# Side-chain replacements in a minibinder against the Ure2 GST N-terminal domain

The starting design was a helical minibinder of 79 residues that lay with its second and third helices against the GST N-terminal domain of the transcriptional regulator Ure2 from Saccharomyces cerevisiae. All structures and binding outcomes described here were computed, not measured.

Target sequence: EGYTLFSHRSAPNGFKVAIVLSELGFHYNTIFLDFNLGEHRAPEFVSVNPNARVPALIDHGMDNLSIWESGAILLHLVNKYYKET

Starting binder sequence: PSRIERFRARLRETAERKGPKMDGPARILFAIIRRVFNRFARAMAEAGGGDEDETRFMIESLSSALATLLRYVDYITSQ

Predicted structure:
């Protein structure tokens, strides 16, 4: 249930995704990755996005489906909202 | 014209040019952009004071995000 958004700690890379999540009324938490500490390259995150980039999203309602690339994430969320309303 | 007014004009122009082509997901996304922009513009008019550097950073960050979302609306409606 809900979403996990991975974003850059020091830059607004995930801000447009957070805007859409919030405005569509989806519940989510944000994990901020510290790129200076290499958290984007850690195995734990690479398993979510093998390209080691943010934004990335986990859809917990779809068996923890992981999605990356801003356009793909946005399309997924808007289509999800469209189908549910 | 101010940055806020330039973006407002861009939204108006997009609605006029793309309105017939907006359906489903594009319409939803465009509505989000307009709603967030209007909330932001109102908040800026009401807030006034504050850390000028942080206010500028927030304005630039939000403007960039909204502009990117609007380019995406243009892209998905260009078919």

On binder helix 2, Pro25 and Ile28 met a hydrophobic patch formed by target Val78, Tyr81 and Tyr82. Further along, binder Ile32 and Val36 rested against target Glu23, which formed salt bridges with binder Arg35 and Arg39. Binder helix 3 ran across target Phe15 and Lys16 toward Leu74, and its Tyr72 hydrogen-bonded to the backbone of target Gly71. Each variant was built on the running best, initially this design, and compared with it.

## Thr68Arg

Thr68, on binder helix 3, lay against target Lys16. Its replacement with arginine was predicted to leave binding about the same, and was not kept. Arg68 touched target Pro12 instead, while binder Pro25, Ser61 and Ser64 picked up target Leu75, Phe15 and Pro12, respectively. These gains may have offset the cost of a positive charge near the lysine.

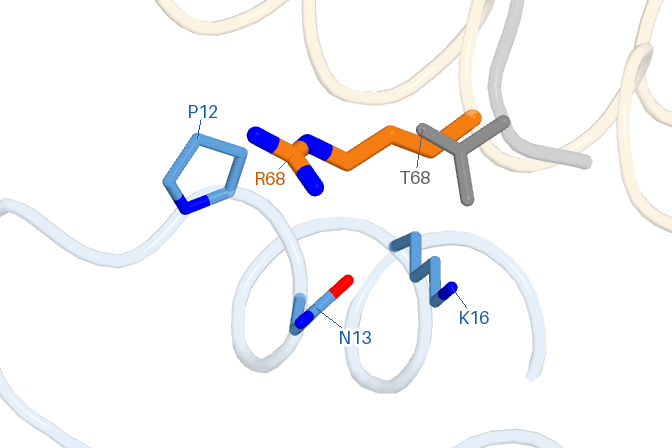
Thr68Arg, with the old side chain in gray, the new one in orange, and target Pro12, Asn13 and Lys16 in blue. Here and below, any dashes link polar atoms that lie close in one sampled model; the text counts only contacts that most of the models share.

## Pro25Phe+Leu62Trp

This variant put aromatic rings at binder Pro25, which touched target Val78, and binder Leu62, which touched target Phe15. The modelled interaction became far weaker, and the binder could not be placed reliably. Either ring may have been hard to accommodate, but their effects could not be separated.

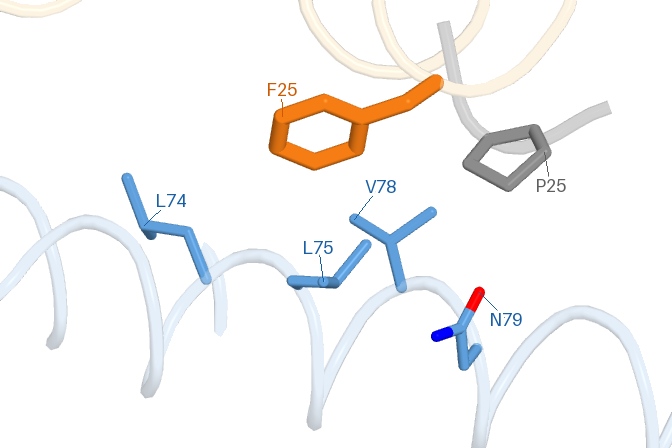
Pro25Phe beside target Leu74, Leu75, Val78 and Asn79.

## Ile28Phe+Leu62Tyr

Binder Ile28 sat among target Val78, Tyr81 and Tyr82, and binder Leu62 lay on target Phe15. Replacing both made little difference to predicted binding, so the starting design remained the running best.

Phe28 kept the same partners and Tyr62 moved to target Ile19. In a shifted pose, binder Ile32 exchanged target Glu23 for Val78, and binder Arg35 hydrogen-bonded to the Glu23 backbone. Binder Pro25 and Thr68 lost their contacts, so gains and losses plausibly cancelled.

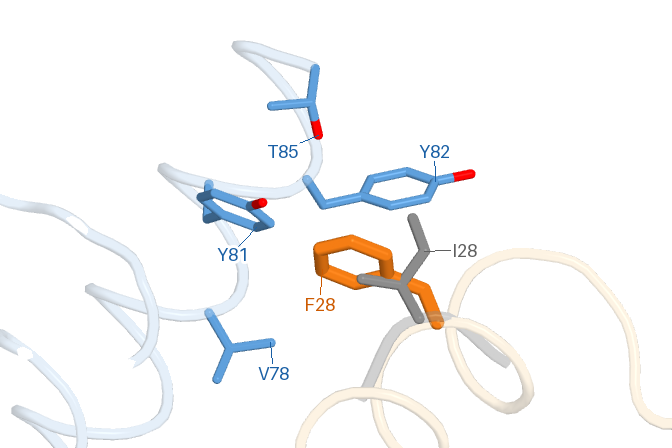
Ile28Phe near target Val78, Tyr81 and Tyr82, with the old binder laid onto the new pose.

## Ala65Tyr

Ala65, a small residue on binder helix 3, faced target Lys16. Tyrosine here was predicted to weaken binding. The ring reached target Pro12 and Phe15 as well as Lys16, and binder Tyr72 and Ile76 gained target Ser70 and Leu75, respectively, but binder Leu62 lost Phe15. The bulky ring may have crowded a close approach between helices, adding contacts without improving the fit.

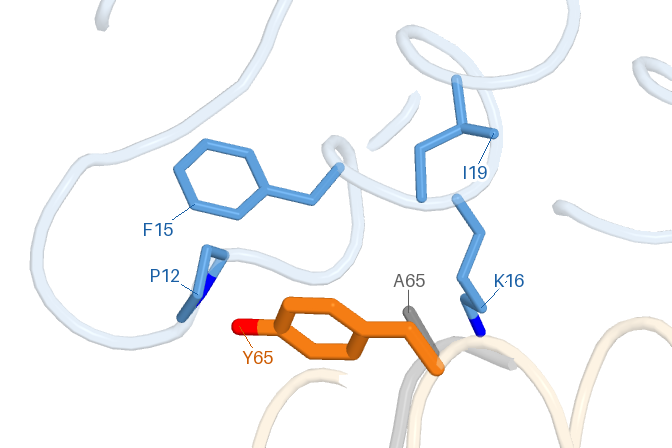
Ala65Tyr with target Pro12, Phe15, Lys16 and Ile19.

## Ile28Phe

Binder Ile28, in contact with target Val78, Tyr81 and Tyr82, was next changed to phenylalanine alone. This was predicted to diminish binding greatly, and no dependable bound arrangement emerged. Because the same replacement had been tolerated alongside Leu62Tyr, the ring may have fitted only in the shifted pose of that variant.

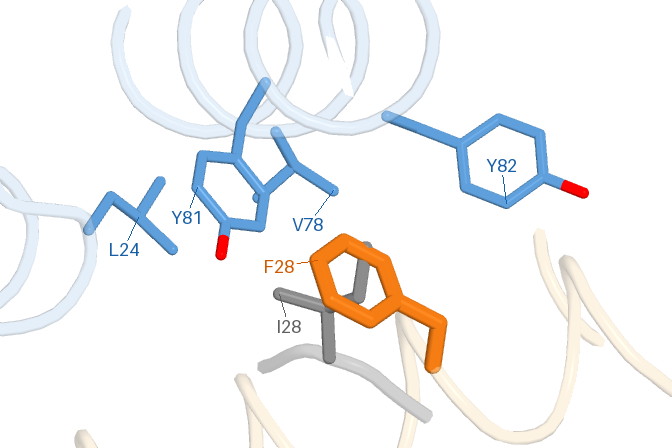
Ile28Phe with target Leu24, Val78, Tyr81 and Tyr82.

## Pro25Met+Arg35Asn

On binder helix 2, Pro25 touched target Val78 and Arg35 paired with target Glu23. With both replaced, the modelled interaction was much weaker, and the binder's position was too uncertain for contacts to be assigned. Short, neutral asparagine cannot form a salt bridge, and methionine lacks proline's backbone constraint. Either loss could have been responsible.

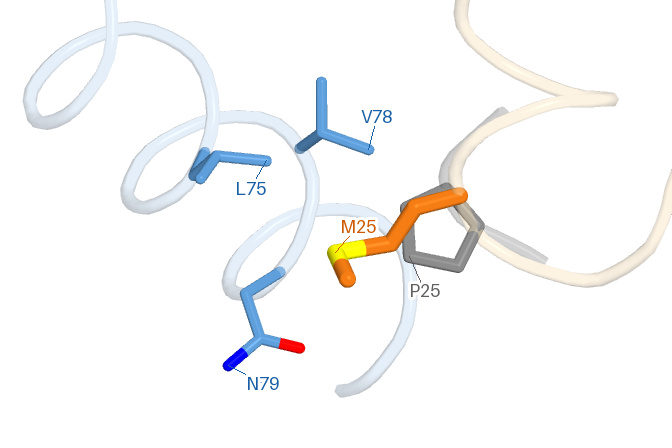
Pro25Met next to target Leu75, Val78 and Asn79.

## Glu54Val

Glu54, on binder helix 3, had no lasting contact with the target. Valine in its place was predicted to diminish binding, and the starting design was again retained.

Val54 also stayed clear of the target. Elsewhere, binder Leu29 gained target Val20 and binder Phe57 gained target Ala11 and Pro12, while binder Leu62, Ala65 and Thr68 came away from the target's Phe15 and Lys16 surface. The effect was presumably indirect, perhaps because valine favors a helix less than glutamate does.

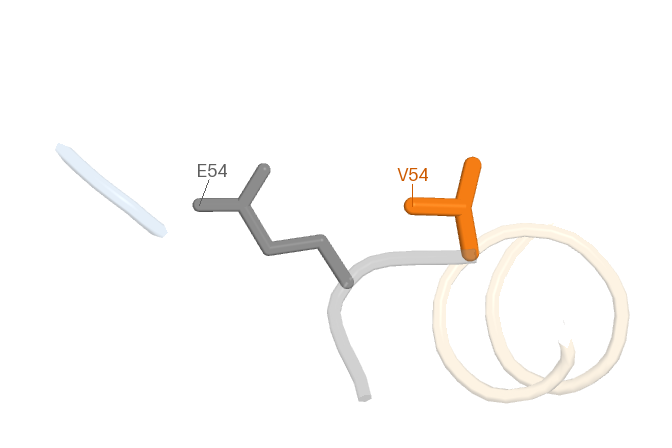
Glu54Val, with the old binder laid onto the new pose and no target residue close enough to be drawn.

## Arg10Leu+Gly24Pro

Arg10, on binder helix 1, made no consistent target contact, and Gly24, early in binder helix 2, only grazed target Tyr82. Together the replacements were predicted to boost binding greatly, and this variant became the running best.

Pro24 rested against the Tyr82 ring, whereas Leu10 remained outside the interface. Binder Leu29 and Ser61 gained target Val20 and Phe15, respectively, and binder Pro25 eased away from target Val78. Proline suits the first turn of a helix and offers a nonpolar ring to aromatic neighbors, which may explain the gain. However, Leu10 could have helped through the binder's own fold, and neither replacement was tested alone.

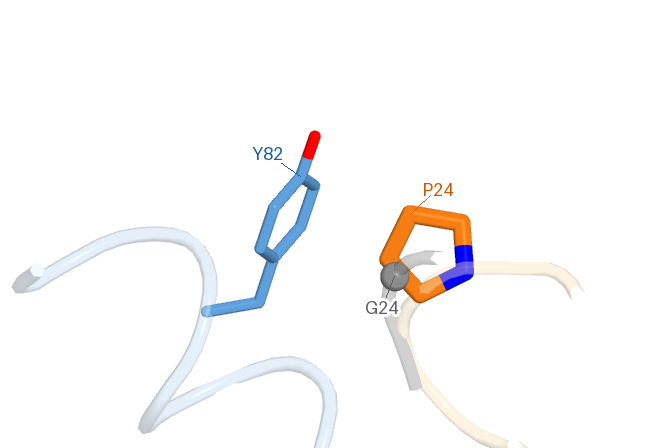
Gly24Pro beside target Tyr82.

## Leu62Val

In the new running best, binder Leu62 still lay on target Phe15. Shortening it to valine left the modelled interaction essentially unchanged, and leucine was retained. Val62 still reached Phe15, as did binder Ala65, and binder Pro25 gained target Leu75. The full length of leucine was apparently not needed.

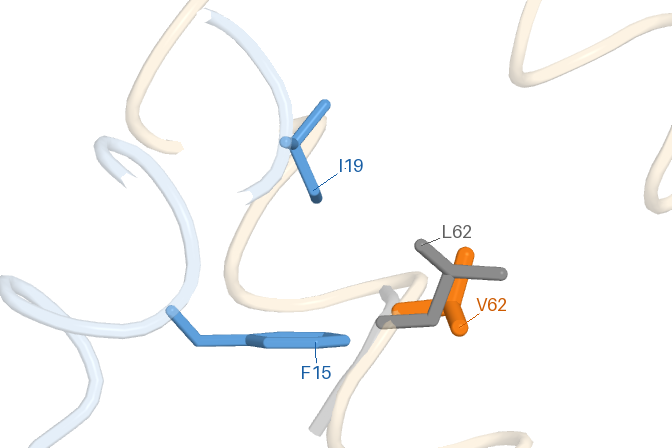
Leu62Val with target Phe15 and Ile19.

## Pro25Ile+Arg35Leu

Binder Pro25 now only brushed target Leu75, Val78 and Asn79, while binder Arg35 kept its salt bridge to target Glu23. Branched hydrophobic residues at both positions were predicted to weaken binding severely, leaving no well-defined complex.

As with Pro25Met+Arg35Asn, the missing charge was a possible cause. Yet every variant that removed Pro25 had fared very poorly, including the one that kept Arg35, so the proline may have mattered for shaping the start of helix 2. No variant isolated either position.

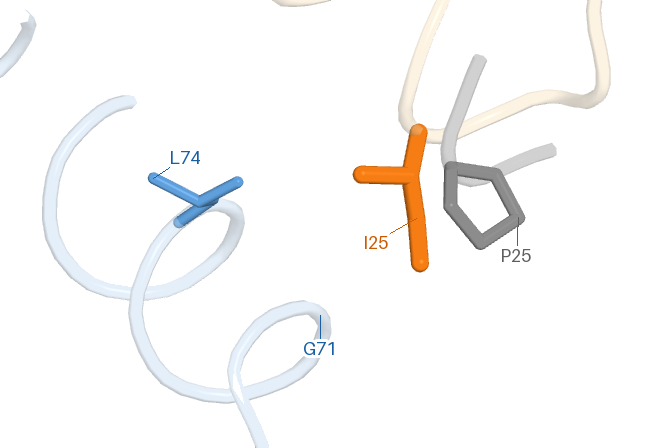
Pro25Ile near target Gly71 and Leu74, with the old binder laid onto the new pose.

## Thr68Asp

Binder Thr68, still against target Lys16, was this time replaced with aspartate. The modelled interaction became slightly stronger, and the replacement was carried forward. Asp68 formed a salt bridge with Lys16, supplying a complementary charge that neither threonine nor arginine offered. The gain may have been small because charged groups must shed some water to pair.

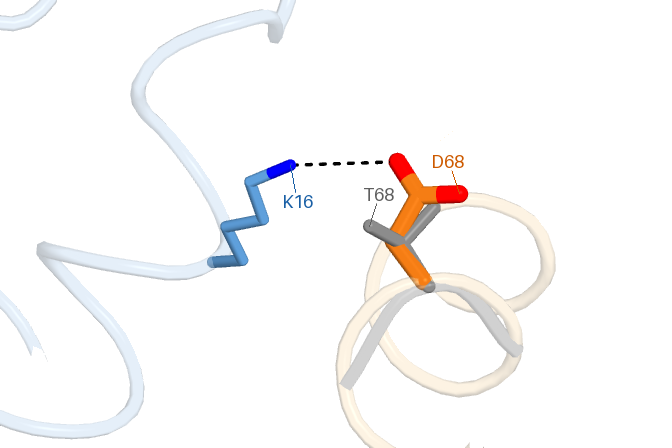
Thr68Asp beside target Lys16.

## Ser61Ile

Ser61, on binder helix 3, was a small polar residue touching target Pro12 and Phe15. Isoleucine was predicted to strengthen binding, and this variant became the running best.

Ile61 kept those partners and also reached target Lys16. The pose shifted, bringing binder Pro25, Leu29 and Val36 against target Asn79, Leu74 and Ile19, respectively. Binder Leu62 left target Phe15, and binder Leu69 left target Lys16 and Val20. A larger nonpolar side chain probably suited the proline and phenylalanine rings and the lysine's hydrocarbon stem, although the wider rearrangement may also have contributed.

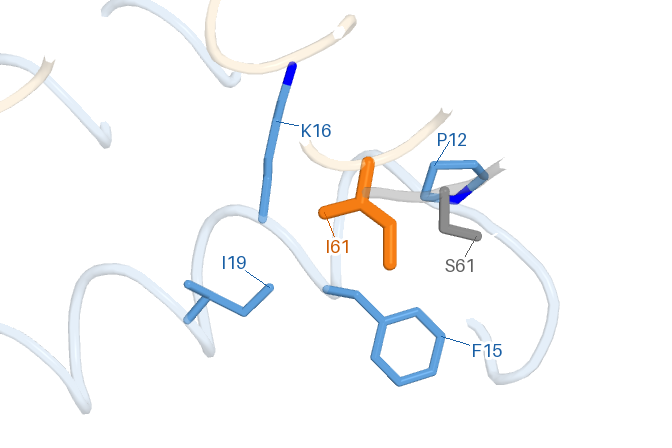
Ser61Ile among target Pro12, Phe15, Lys16 and Ile19, with the old binder laid onto the new pose.

## Arg39Tyr

Arg39, on binder helix 2, formed a salt bridge with target Glu23. Predicted binding was about the same with tyrosine, which was not adopted. Tyr39 made no persistent target contact. This salt bridge therefore seemed dispensable, perhaps because binder Arg35 still paired with the same glutamate.

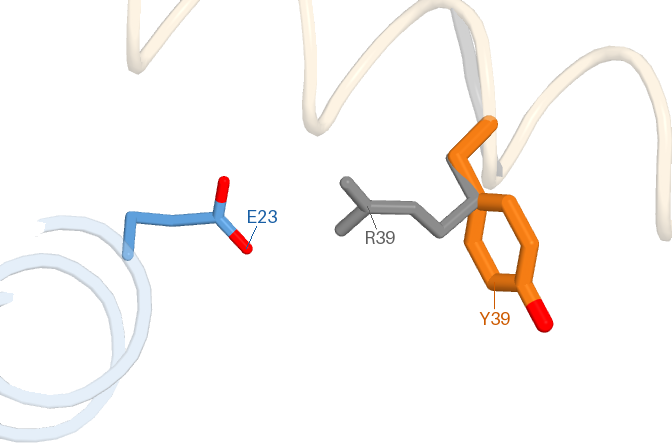
Arg39Tyr near target Glu23.

## Phe57Met

Phe57, on binder helix 3, covered target Ser10, Pro12 and Phe15. With methionine, the modelled interaction became neither clearly stronger nor weaker, and phenylalanine stayed. Met57 touched only Phe15, suggesting that the ring's broader coverage added little.

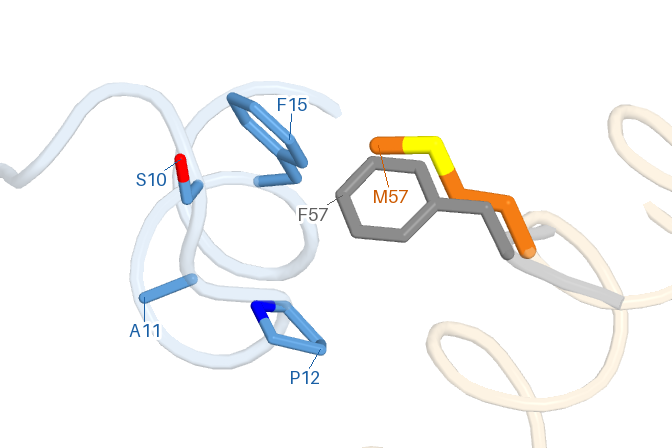
Phe57Met with target Ser10, Ala11, Pro12 and Phe15.

## Pro1Met

Pro1 lay in a loop at the binder's N terminus and did not steadily engage the target. Methionine was predicted to have no appreciable effect on binding and was not kept. Met1 likewise found no stable partner, as might be expected outside the interface.

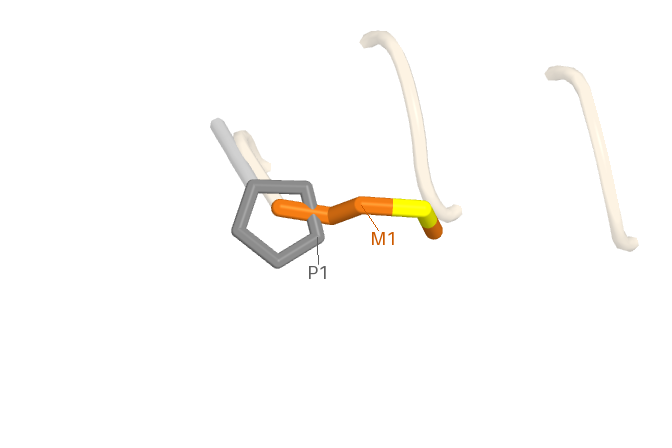
Pro1Met, with no target residue close enough to be drawn.

## The final design: Arg10Leu+Gly24Pro+Ser61Ile+Thr68Asp

The best design overall was predicted to bind far more strongly than the starting design, and its interface was modelled with confidence.

Final binder sequence: PSRIERFRALLRETAERKGPKMDPPARILFAIIRRVFNRFARAMAEAGGGDEDETRFMIEILSSALADLLRYVDYITSQ

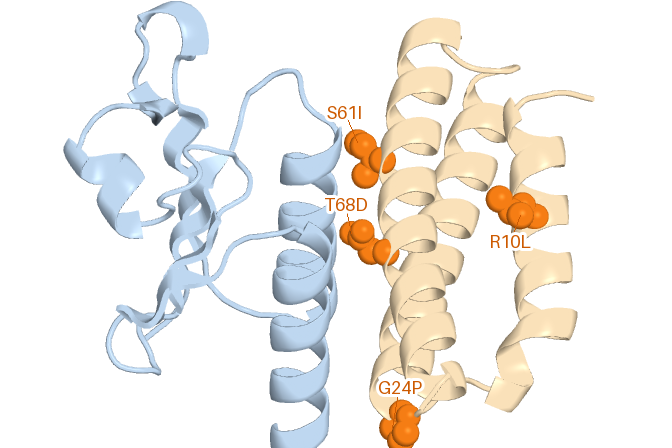
The final complex, with the target in pale blue, the binder in pale orange and the side chains that differ from the start as orange spheres.

## What the predictions favored

Along binder helix 2, the predictions favored compact nonpolar side chains. Pro24, introduced together with Leu10, lay with Pro25 against target Tyr82, and binder Ile28 sat among target Val78, Tyr81 and Tyr82. Binder Leu29, Ile32 and Val36 extended this face but were never varied. Target Glu23 had a positive partner in binder Arg35, whereas the additional charge of binder Arg39 appeared optional.

Along binder helix 3, they favored a branched hydrophobic residue at 61, against target Pro12, Phe15 and Lys16, and more modestly an acidic residue at 68. In the final model, binder Asp68 paired with target Lys16 and hydrogen-bonded to target Ser70, while binder Ser64 hydrogen-bonded to target Asn13 and Lys16. Binder positions 57 and 62 tolerated methionine and valine, respectively.

The predictions argued against tyrosine in place of the small binder Ala65, phenylalanine alone at 28, and valine at 54, even though that position lay off the interface. They also favored keeping binder Pro25 and Arg35, with the caution that these residues were only ever replaced in combination with another.